Q: The target is the NR LBD domain-containing protein from Panagrolaimus, and the design against it is a 78-residue minibinder. Both are numbered sequentially along the chains shown.
Target: MDVYEKKYPTLANMLQIYLNFTKLRFDQYQRDEREPEVKSTFNYIDYIRMNHFDAENGMALFEKFPYFCELPESDKSALFKRFREPFLLFERIYDTLNIVGSKLDDKYIMLQNGDCFNFATLNQAFMPREMSNVFKIIFSSWAAFLPVIRKMNLEIIEAVYIFCCLLWNTSYLDSPISKEGEEIIRRGRIIIHKEMREFYDYDEIKWERIYSLRNFLIKTEKFVAEYKKQVVVDM
Starting design: MFFIFFILSMNKKNLVKFLKGLIELLEELVDEFKDDGDDDDDDEAEDEALKIFYEAVRELAKDTGIDLDPLGLSDDDD

Backbone model:
């Protein structure tokens, strides 16, 4: 932390905010009393509740991110609404890899409470077959990111950089944020890009890797957003 | 969880379009990041993840009656 605070003060502040979020979640599920555990039965109601907890408490904590905290409230709300799903996707993958590591293969996703599920063999006992099939699609599509991101061996500050880029993505909103908000975010992006390049000691290969991951996750957002618009039109 | 209910409400036409786009996105993911060093003829983990995903799509197709041909997942050319 001391090194980060001196060389990368904006990212270090954001890192502390994320650590506070993970501690809140860790305490919520009493994770200090148990290790991650493989489960055979998936409870989708608990899954929904855990994702809701992350979204609500993530929004409350991420409001404090430098530059983001200066935004008008309507701009914050618009960005949080879009940020929710890409955050849930990427952070779940990162958290799985960070906590479980190589203890389980890439068929498993760890949920926020430490329960690990094999998405290839997901138990359907308490949900309709159609819903179970959709969960299998969603989890197996997330799992395609696991081996890719595992190879990157992301440090936590790299993950925090990605969270910030997803949060500050002003594209694909139903309506644009204010000009004031755009300018605040523009200045923030310049600063965190500079800090990340300094983190890599200007190693272009490492910078290009993280920037490519950022761009691909934003492309994933674009895909989802464009498809959601198409379904609404056809309804 | 909102996204899950969105998928459940799709008609067959939109579901095929969505799955085709998702297949393409995931294949691009694997392809774009494969060059991370060349110990990897052997992208077994990435290929296995895609195979698991394709099987989930096939299971969904059986339940919904959507055609696998536009998705490139028919058994005929295996």
């Amino acid at each position: 932390m001391d090194v980060y605070e001196k060389k990368y003060p904006t990212l270090a502040n954001m890192l502390q905010i994320y650590l506070n979020f993970t501690k809140l979640r860790f305490d919520q599920y009493q994770r200090d009393e148990r290790e991650p555990e493989v489960k055979s039965t998936f409870n989708y109601i608990d899954y929904i509740r855990m994702n809701h907890f992350d979204a609500e408490n993530g929004m409350a904590l991420f409001e404090k991110f430098p530059y983001f905290c200066e935004l008008p409230e309507s701009d914050k709300s618009a960005l949080f609404k879009r940020f929710r799903e890409p955050f849930l996707l990427f952070e779940r993958i990162y958290d799985t890899l960070n906590i479980v590591g190589s203890k389980l293969d890439d068929k498993y996703i760890m949920l926020q409470n430490g329960d690990c599920f094999n998405f290839a063999t997901l138990n359907q006992a308490f949900m309709p077959r159609e819903m179970s099939n959709v969960f299998k699609i969603i989890f197996s599509s997330w799992a395609a990111f696991l081996p890719v991101i595992r190879k990157m061996n992301l440090e936590i500050i790299e993950a925090v950089y990605i969270f910030c880029c997803l949060l500050w993505n002003t594209s694909y909103l139903d309506s644009p944020i204010s000009k004031e908000g755009e300018e605040i975010i523009r200045r923030g992006r310049i600063i965190i890009h500079k800090e990340m390049r300094e983190f890599y000691d200007y190693d272009e290969i490492k910078w290009e890797r993280i920037y490519s991951l950022r761009n691909f996750l934003i492309k994933t957002e674009k895909f989802v957003a464009e498809y959601k618009k198409q379904v609404v039109v056809d309804m | 969880m909102f996204f899950i209910f969105f998928i459940l409400s799709m008609n067959k036409k939109n579901l095929v379009k969505f799955l085709k786009g998702l297949i393409e996105l995931l294949e691009e993911l694997v392809d774009e990041f494969k060059d991370d060093g060349d110990d990897d003829d052997d992208d077994e983990a990435e290929d296995e993840a895609l195979k698991i995903f394709y099987e989930a799509v096939r299971e969904l197709a059986k339940d919904t009656g959507i055609d696998l041909d536009p998705l490139g997942l028919s058994d005929d050319d295996d």
How does the starting design sit?

A: As three helices against a largely helical surface. Helix 1 carries F3, I4, F6, I7 and L8, which meet the target's V134, I138, V224 and V231, among others. Helix 2 is the long central one: L22, L25, L26, L29 and F33 run along a greasy strip that includes the target's A144, F145, V148, F216 and F223, while E28 forms a salt bridge with the target's K219. Helix 3 lies over the target's K136, I137, S140 and P147, with charged contacts at its edges, such as E46 with the target's K151. The structures and binding effects discussed here are all computed, and only experiments could confirm them. Each substitution is judged against the current lead and kept only if it is predicted to improve on it.

Q: Start in helix 2. If we swap in the G21I design, does the binder hold onto the target any differently?

A: Yes, it is predicted to lose a great deal of hold. G21 makes only slight contact with the target's F223. I21 reaches both F223 and Y227, but its neighbors pay: L22 loses F223, F3 loses V224 and E28 loses its packing on K219. A likely reason is size, since a bulky side chain now sits where there was almost none.

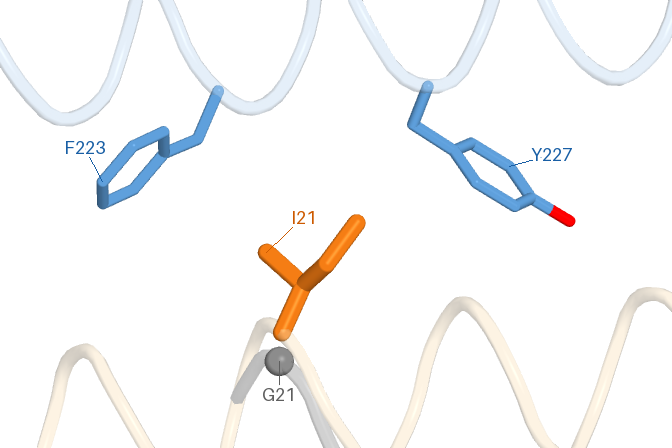
Close-up of G21I, with the old side chain in gray, the new one in orange and the target's F223 and Y227 in blue. Dashes in these pictures mark polar contacts in a single prediction; the text follows the consensus of the predictions, so the two can differ.

Q: Would the binder's grip on the target get stronger if it carried L19R?

A: No, the prediction is a much weaker grip. L19 rests against the target's I137, a purely greasy contact. With R19 the model settles on no reliable placement, so there are no new contacts to read. The plausible problem is a positive charge facing an oily side chain that offers it no partner.

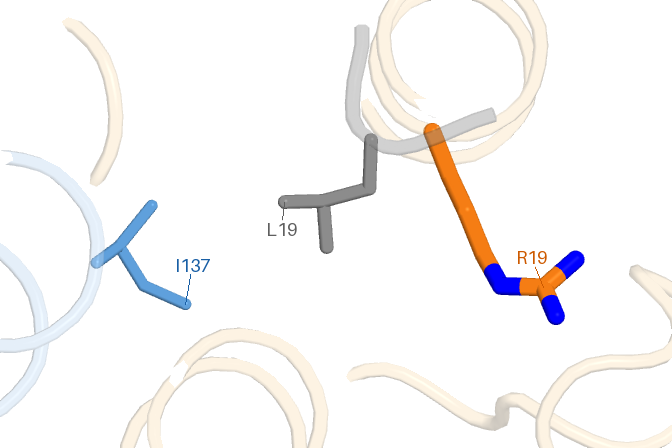
L19R laid onto the earlier design's pose, beside the target's I137.

Q: Take two together, F6Y/K17L. Do they help or hurt?

A: Neither, according to the predictions. F6 lies against the target's K228 and V231, and Y6 keeps both contacts, so the aromatic ring still does its job with a hydroxyl added. K17 only grazes the target's Y227; L17 hydrogen-bonds to Y227 through its own backbone, not its new side chain. The lead is unchanged.

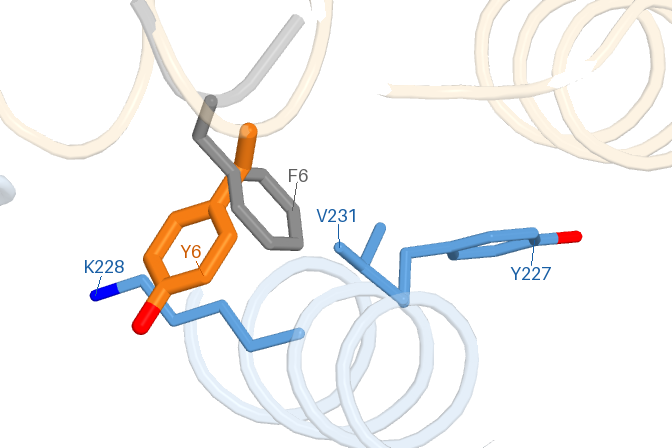
Close-up of F6Y near the target's Y227, K228 and V231.

Q: Is it correct to say that the F5M design outperforms the current lead in binding the target?

A: Incorrect; its predicted performance is on par. F5 has only a faint contact with the target's M131, and M5 has no lasting one. Elsewhere L60 picks up the target's I137 while L19 lets go of it, and E28 loses its packing on K219. Position 5 probably contributes little here, so trading one greasy side chain for another changes little.

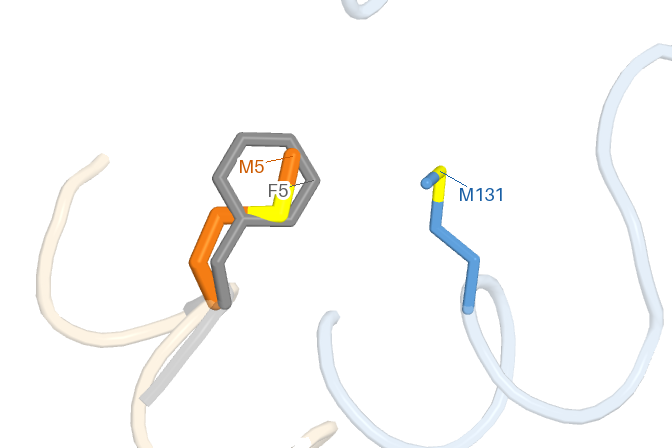
Close-up of F5M near the target's M131.

Q: How would you rate F5L/F33W as a modification to the binder's binding?

A: Harmful, most likely, and by a wide margin. F33 is a major contact near the end of helix 2, touching the target's V148, M152, S212, L213 and F216. With both substitutions in place the model no longer finds a dependable pose, so it can't show where W33 would go. The pair doesn't reveal which change does the damage. One possibility is that tryptophan is too large for the space phenylalanine fills.

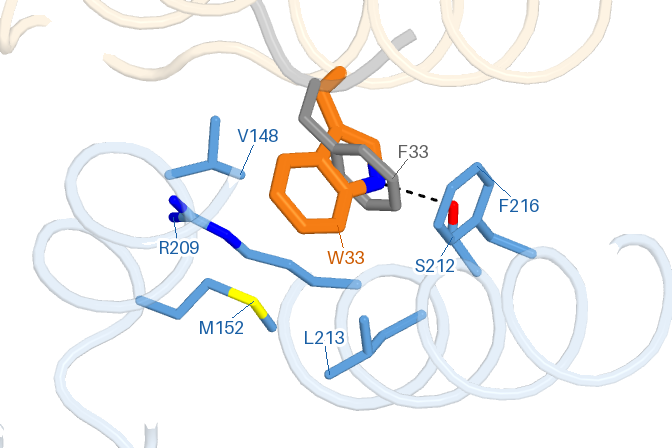
Close-up of F33W among the target's V148, M152, R209, S212, L213 and F216.

Q: If we swap in the M1F/L25Q design, does the binder hold on any differently?

A: Yes, it is expected to lose some hold. M1 touches the target's I48 and F135; F1 keeps only I48. L25 packs against the target's F216, K219, T220 and F223, whereas Q25 hydrogen-bonds to T220 but packs only on F223. The blame can't be divided between the two, though a polar side chain in a mostly greasy spot is a reasonable suspect: one hydrogen bond may not repay the lost packing.

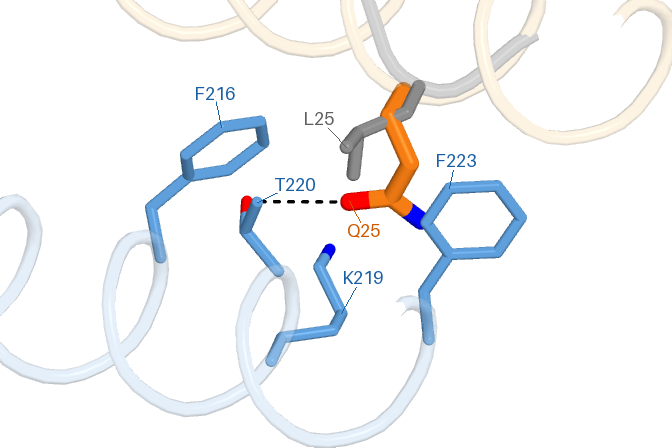
Close-up of L25Q with the target's F216, K219, T220 and F223.

Q: Next, E28F/A56L, one substitution in helix 2 and one in helix 3. Would binding get stronger?

A: No, it is predicted to weaken severely. E28 packs on the target's F216 and K219 and pairs its negative charge with K219's positive one; phenylalanine cannot make that salt bridge. A56 is a small residue against the target's K136 and I137, and leucine is bulkier. No trustworthy pose emerges for the pair, so their separate effects stay unknown.

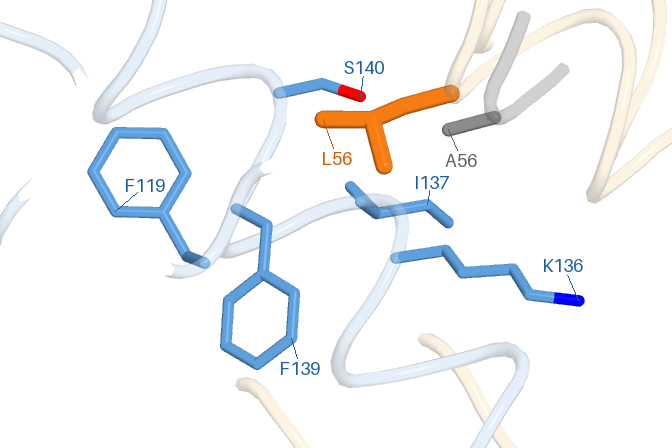
Close-up of A56L near the target's F119, K136, I137, F139 and S140.

Q: Back to position 33, with F33L on its own. Does it help or hurt?

A: It hurts, and the predicted loss is large. The same five target residues, V148, M152, S212, L213 and F216, surround F33, and again the model offers no reliable pose for the replacement. Leucine is greasy too, so greasiness alone seems not to be enough. The inference is that the site needs phenylalanine's size and flat aromatic ring.

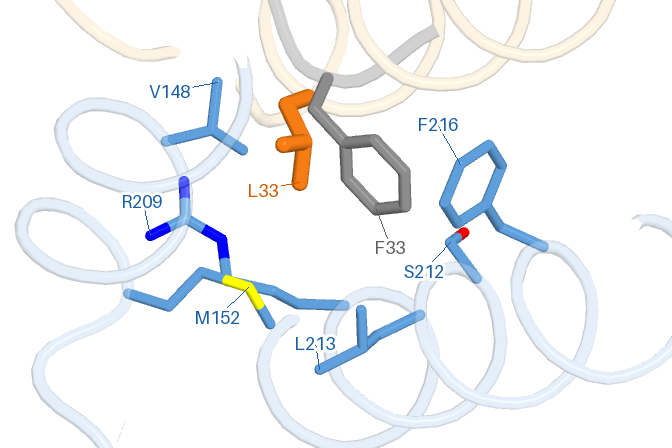
Close-up of F33L among the target's V148, M152, R209, S212, L213 and F216.

Q: Is it correct to say that E48W, in helix 3, outperforms the current lead?

A: Incorrect; it is predicted to underperform. E48 lies against the target's K107, and W48 still does. Around it, D35 gains the target's K151 and A45 gains D106, but L8 loses M131, L19 loses I137 and E28 loses its packing on K219. One likely factor is charge: glutamate suits a lysine neighbor, and tryptophan gives that up.

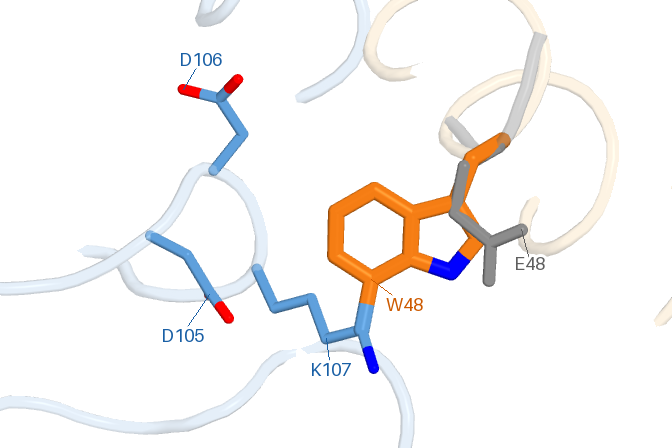
Close-up of E48W near the target's D105, D106 and K107.

Q: One turn along helix 3 there is a small residue. How do you rate A49W?

A: Harmful, most likely, even though the contact list grows. A49 touches only the target's A144. W49 reaches D106, K107, F119, A120, S140, A143, A144 and P147, and its side chain hydrogen-bonds to D106's backbone. Meanwhile I52 loses K107, F53 trades S140 for I137, and E59 swaps its salt bridge with K136 for one with R129. The contacts alone don't explain the loss; perhaps so large a side chain strains a place that suits a small one.

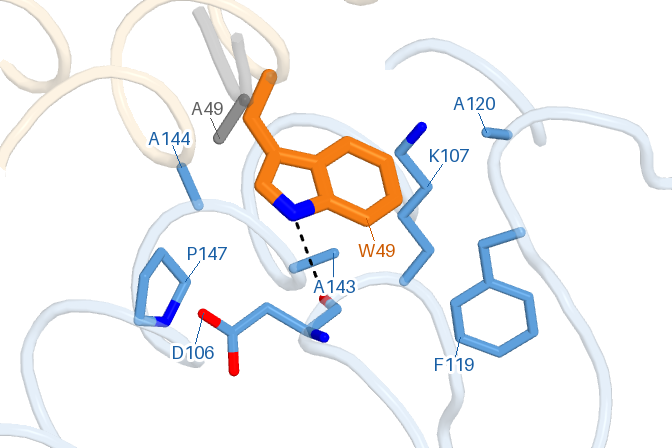
Close-up of A49W with the target's D106, K107, F119, A120, A143, A144 and P147.

Q: Now A56N, by itself. Does the binder hold onto the target any differently?

A: Yes, it is predicted to hold on better, and A56N becomes part of the current lead. A56 packs on the target's K136 and I137. N56 gives up I137 but keeps K136, and its side chain hydrogen-bonds to K136's backbone and to S140. Some contacts go elsewhere: L19 loses I137, E28 its packing on K219, and A49 its touch on A144. The gain probably comes from a compact polar side chain meeting polar partners that alanine could not use.

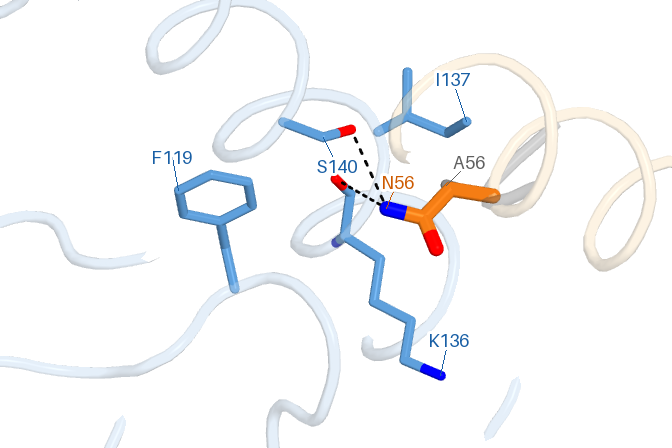
Close-up of A56N near the target's F119, K136, I137 and S140.

Q: With A56N in place, would M10L/N11S in the loop after helix 1 make binding stronger?

A: No, binding is expected to stay about the same. M10 packs on the target's V231; L10 does too and adds Y227, which F6 now also touches. Position 11 has no steady contact with the target before or after. Leucine and methionine are both greasy and similar in size, which fits so small an effect.

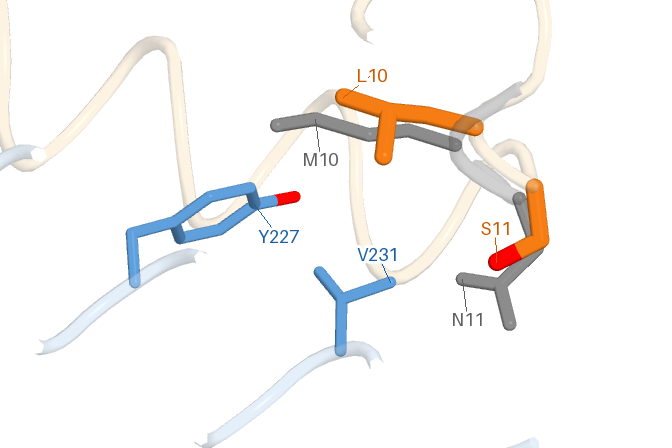
Close-up of M10L/N11S near the target's Y227 and V231.

Q: At the start of the chain, consider F2E/F3M. Help or hurt?

A: The pair helps, by prediction, and both substitutions join A56N in the current lead. F2 only brushes the target's E85, while E2 packs on the target's I48 and N51 and hydrogen-bonds to N51. F3 packs on V224 and K228; M3 keeps V224 and exchanges K228 for I138. Nearby, I4 gains M131, F5 gains I48 and E28 regains K219 packing, though I52 loses A120. The new polar contact with N51 may contribute, but the two changes are not separated.

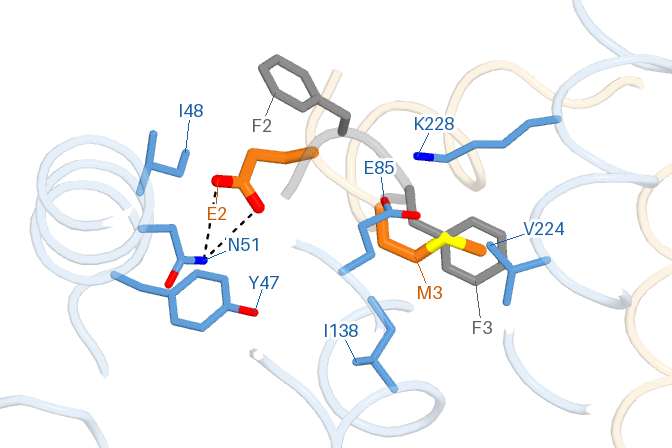
Close-up of F2E/F3M near the target's Y47, I48, N51, E85, I138, V224 and K228.

Q: Is the T64K design, near the end of helix 3, better than that lead?

A: No; the two are predicted to be on par. T64 has no steady contact, whereas K64 packs on the target's E130 and forms a salt bridge with it. L60 also gains I137. The charges are well matched, yet the gain doesn't show. A salt bridge at the rim, open to water, may simply be worth little.

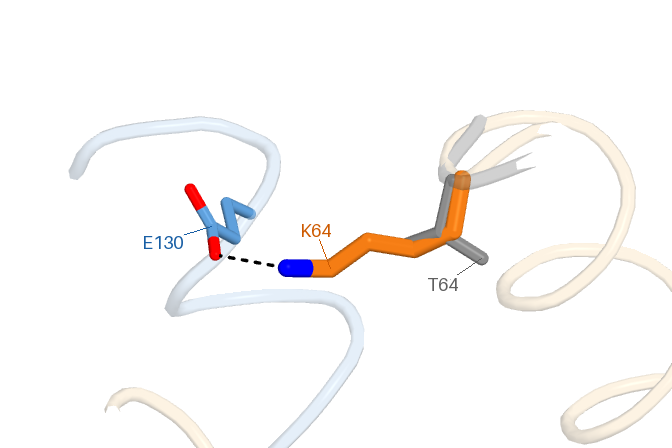
Close-up of T64K beside the target's E130.

Q: And L8Q, in helix 1: how does it rate?

A: Harmful, most likely. L8 packs on the target's E130, M131 and V134, and Q8 only skims the same three. E2 also loses its contacts with N51 and ends up near the target's E85, which carries the same negative charge. I52 and L60 gain contacts with A120 and I137, but these don't make up the difference. Glutamine is probably too polar to replace leucine against M131 and V134.

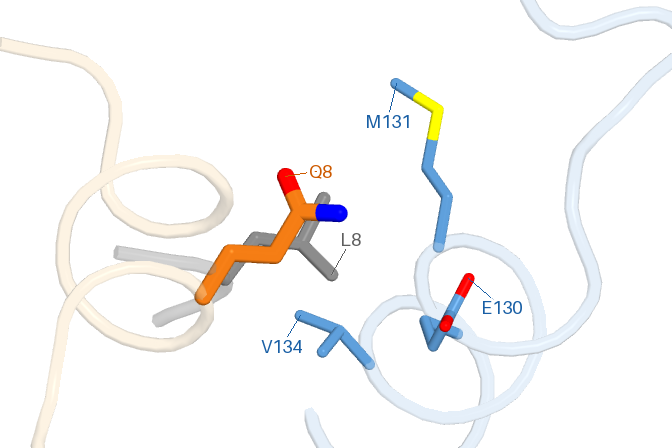
Close-up of L8Q near the target's E130, M131 and V134.

Q: What about I7S/L26W? Would the binder's hold get stronger?

A: No, it is predicted to weaken greatly, and the whole binder shifts in its pose. I7 packs on the target's V134 and I138; S7 has only weak contact with M131 and Y227. L26 packs on S141 and A144, while W26 hydrogen-bonds to S141 and packs on S141, W142, F145 and F216. E2 loses N51 and M3 loses I138. The pair can't be untangled, but serine gives up greasy surface and tryptophan demands extra room.

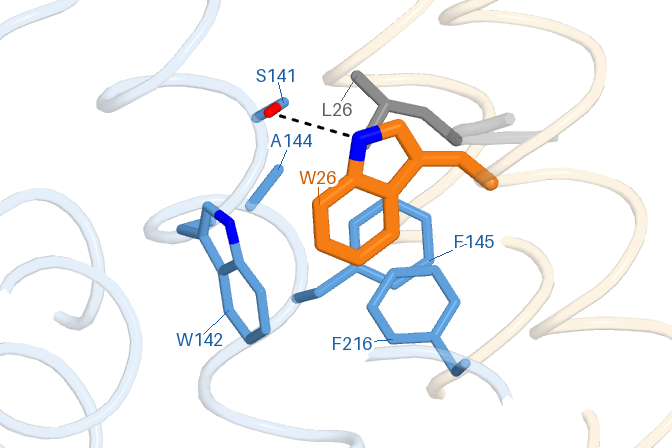
Close-up of L26W with the target's S141, W142, A144, F145 and F216.

Q: Which design ends up as the overall best, then?

A: The one carrying F2E, F3M and A56N, which is predicted to bind better than the starting design.
Final design: MEMIFFILSMNKKNLVKFLKGLIELLEELVDEFKDDGDDDDDDEAEDEALKIFYENVRELAKDTGIDLDPLGLSDDDD

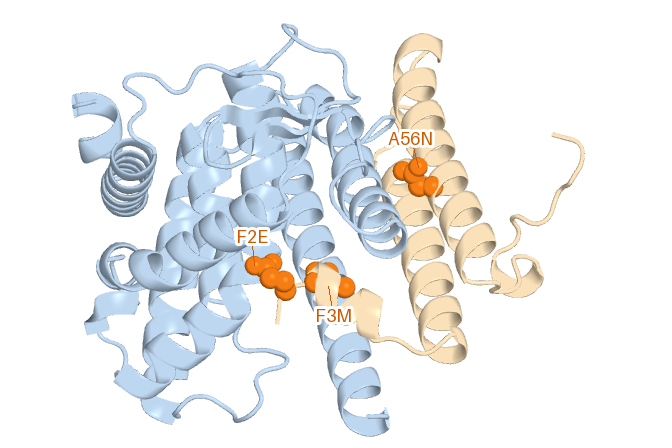
The whole final complex, with the target in pale blue, the binder in pale orange and the side chains that differ from the start as orange spheres.

Q: What does this target want from a binder?

A: The predictions favor a greasy central helix that fits closely. F33 is its clearest anchor: leucine alone is predicted to cost a lot, and tryptophan fares as badly, though only tested alongside F5L. L25 and L26 also look best left as leucine, with the caution that their replacements came paired with other changes. Position 19 should not carry a positive charge, and G21 should stay small.

In helix 1, L8 needs to be greasy, and I7 probably does too. Positions 5, 6 and 10 appear more forgiving when one greasy or aromatic side chain replaces a similar one.

Helix 3 wants small or well-matched side chains. Position 56 favors asparagine, which can hydrogen-bond with the target's K136 and S140, position 49 favors alanine over tryptophan, and E48 suits its lysine neighbor. At the chain's start, glutamate at 2 with methionine at 3 is favored as a pair.

The things to avoid are polar or charged side chains against the greasy strip, and bulky ones where the fit is already close. A longer contact list is no guarantee either: A49W and T64K both add contacts, and neither is predicted to improve binding.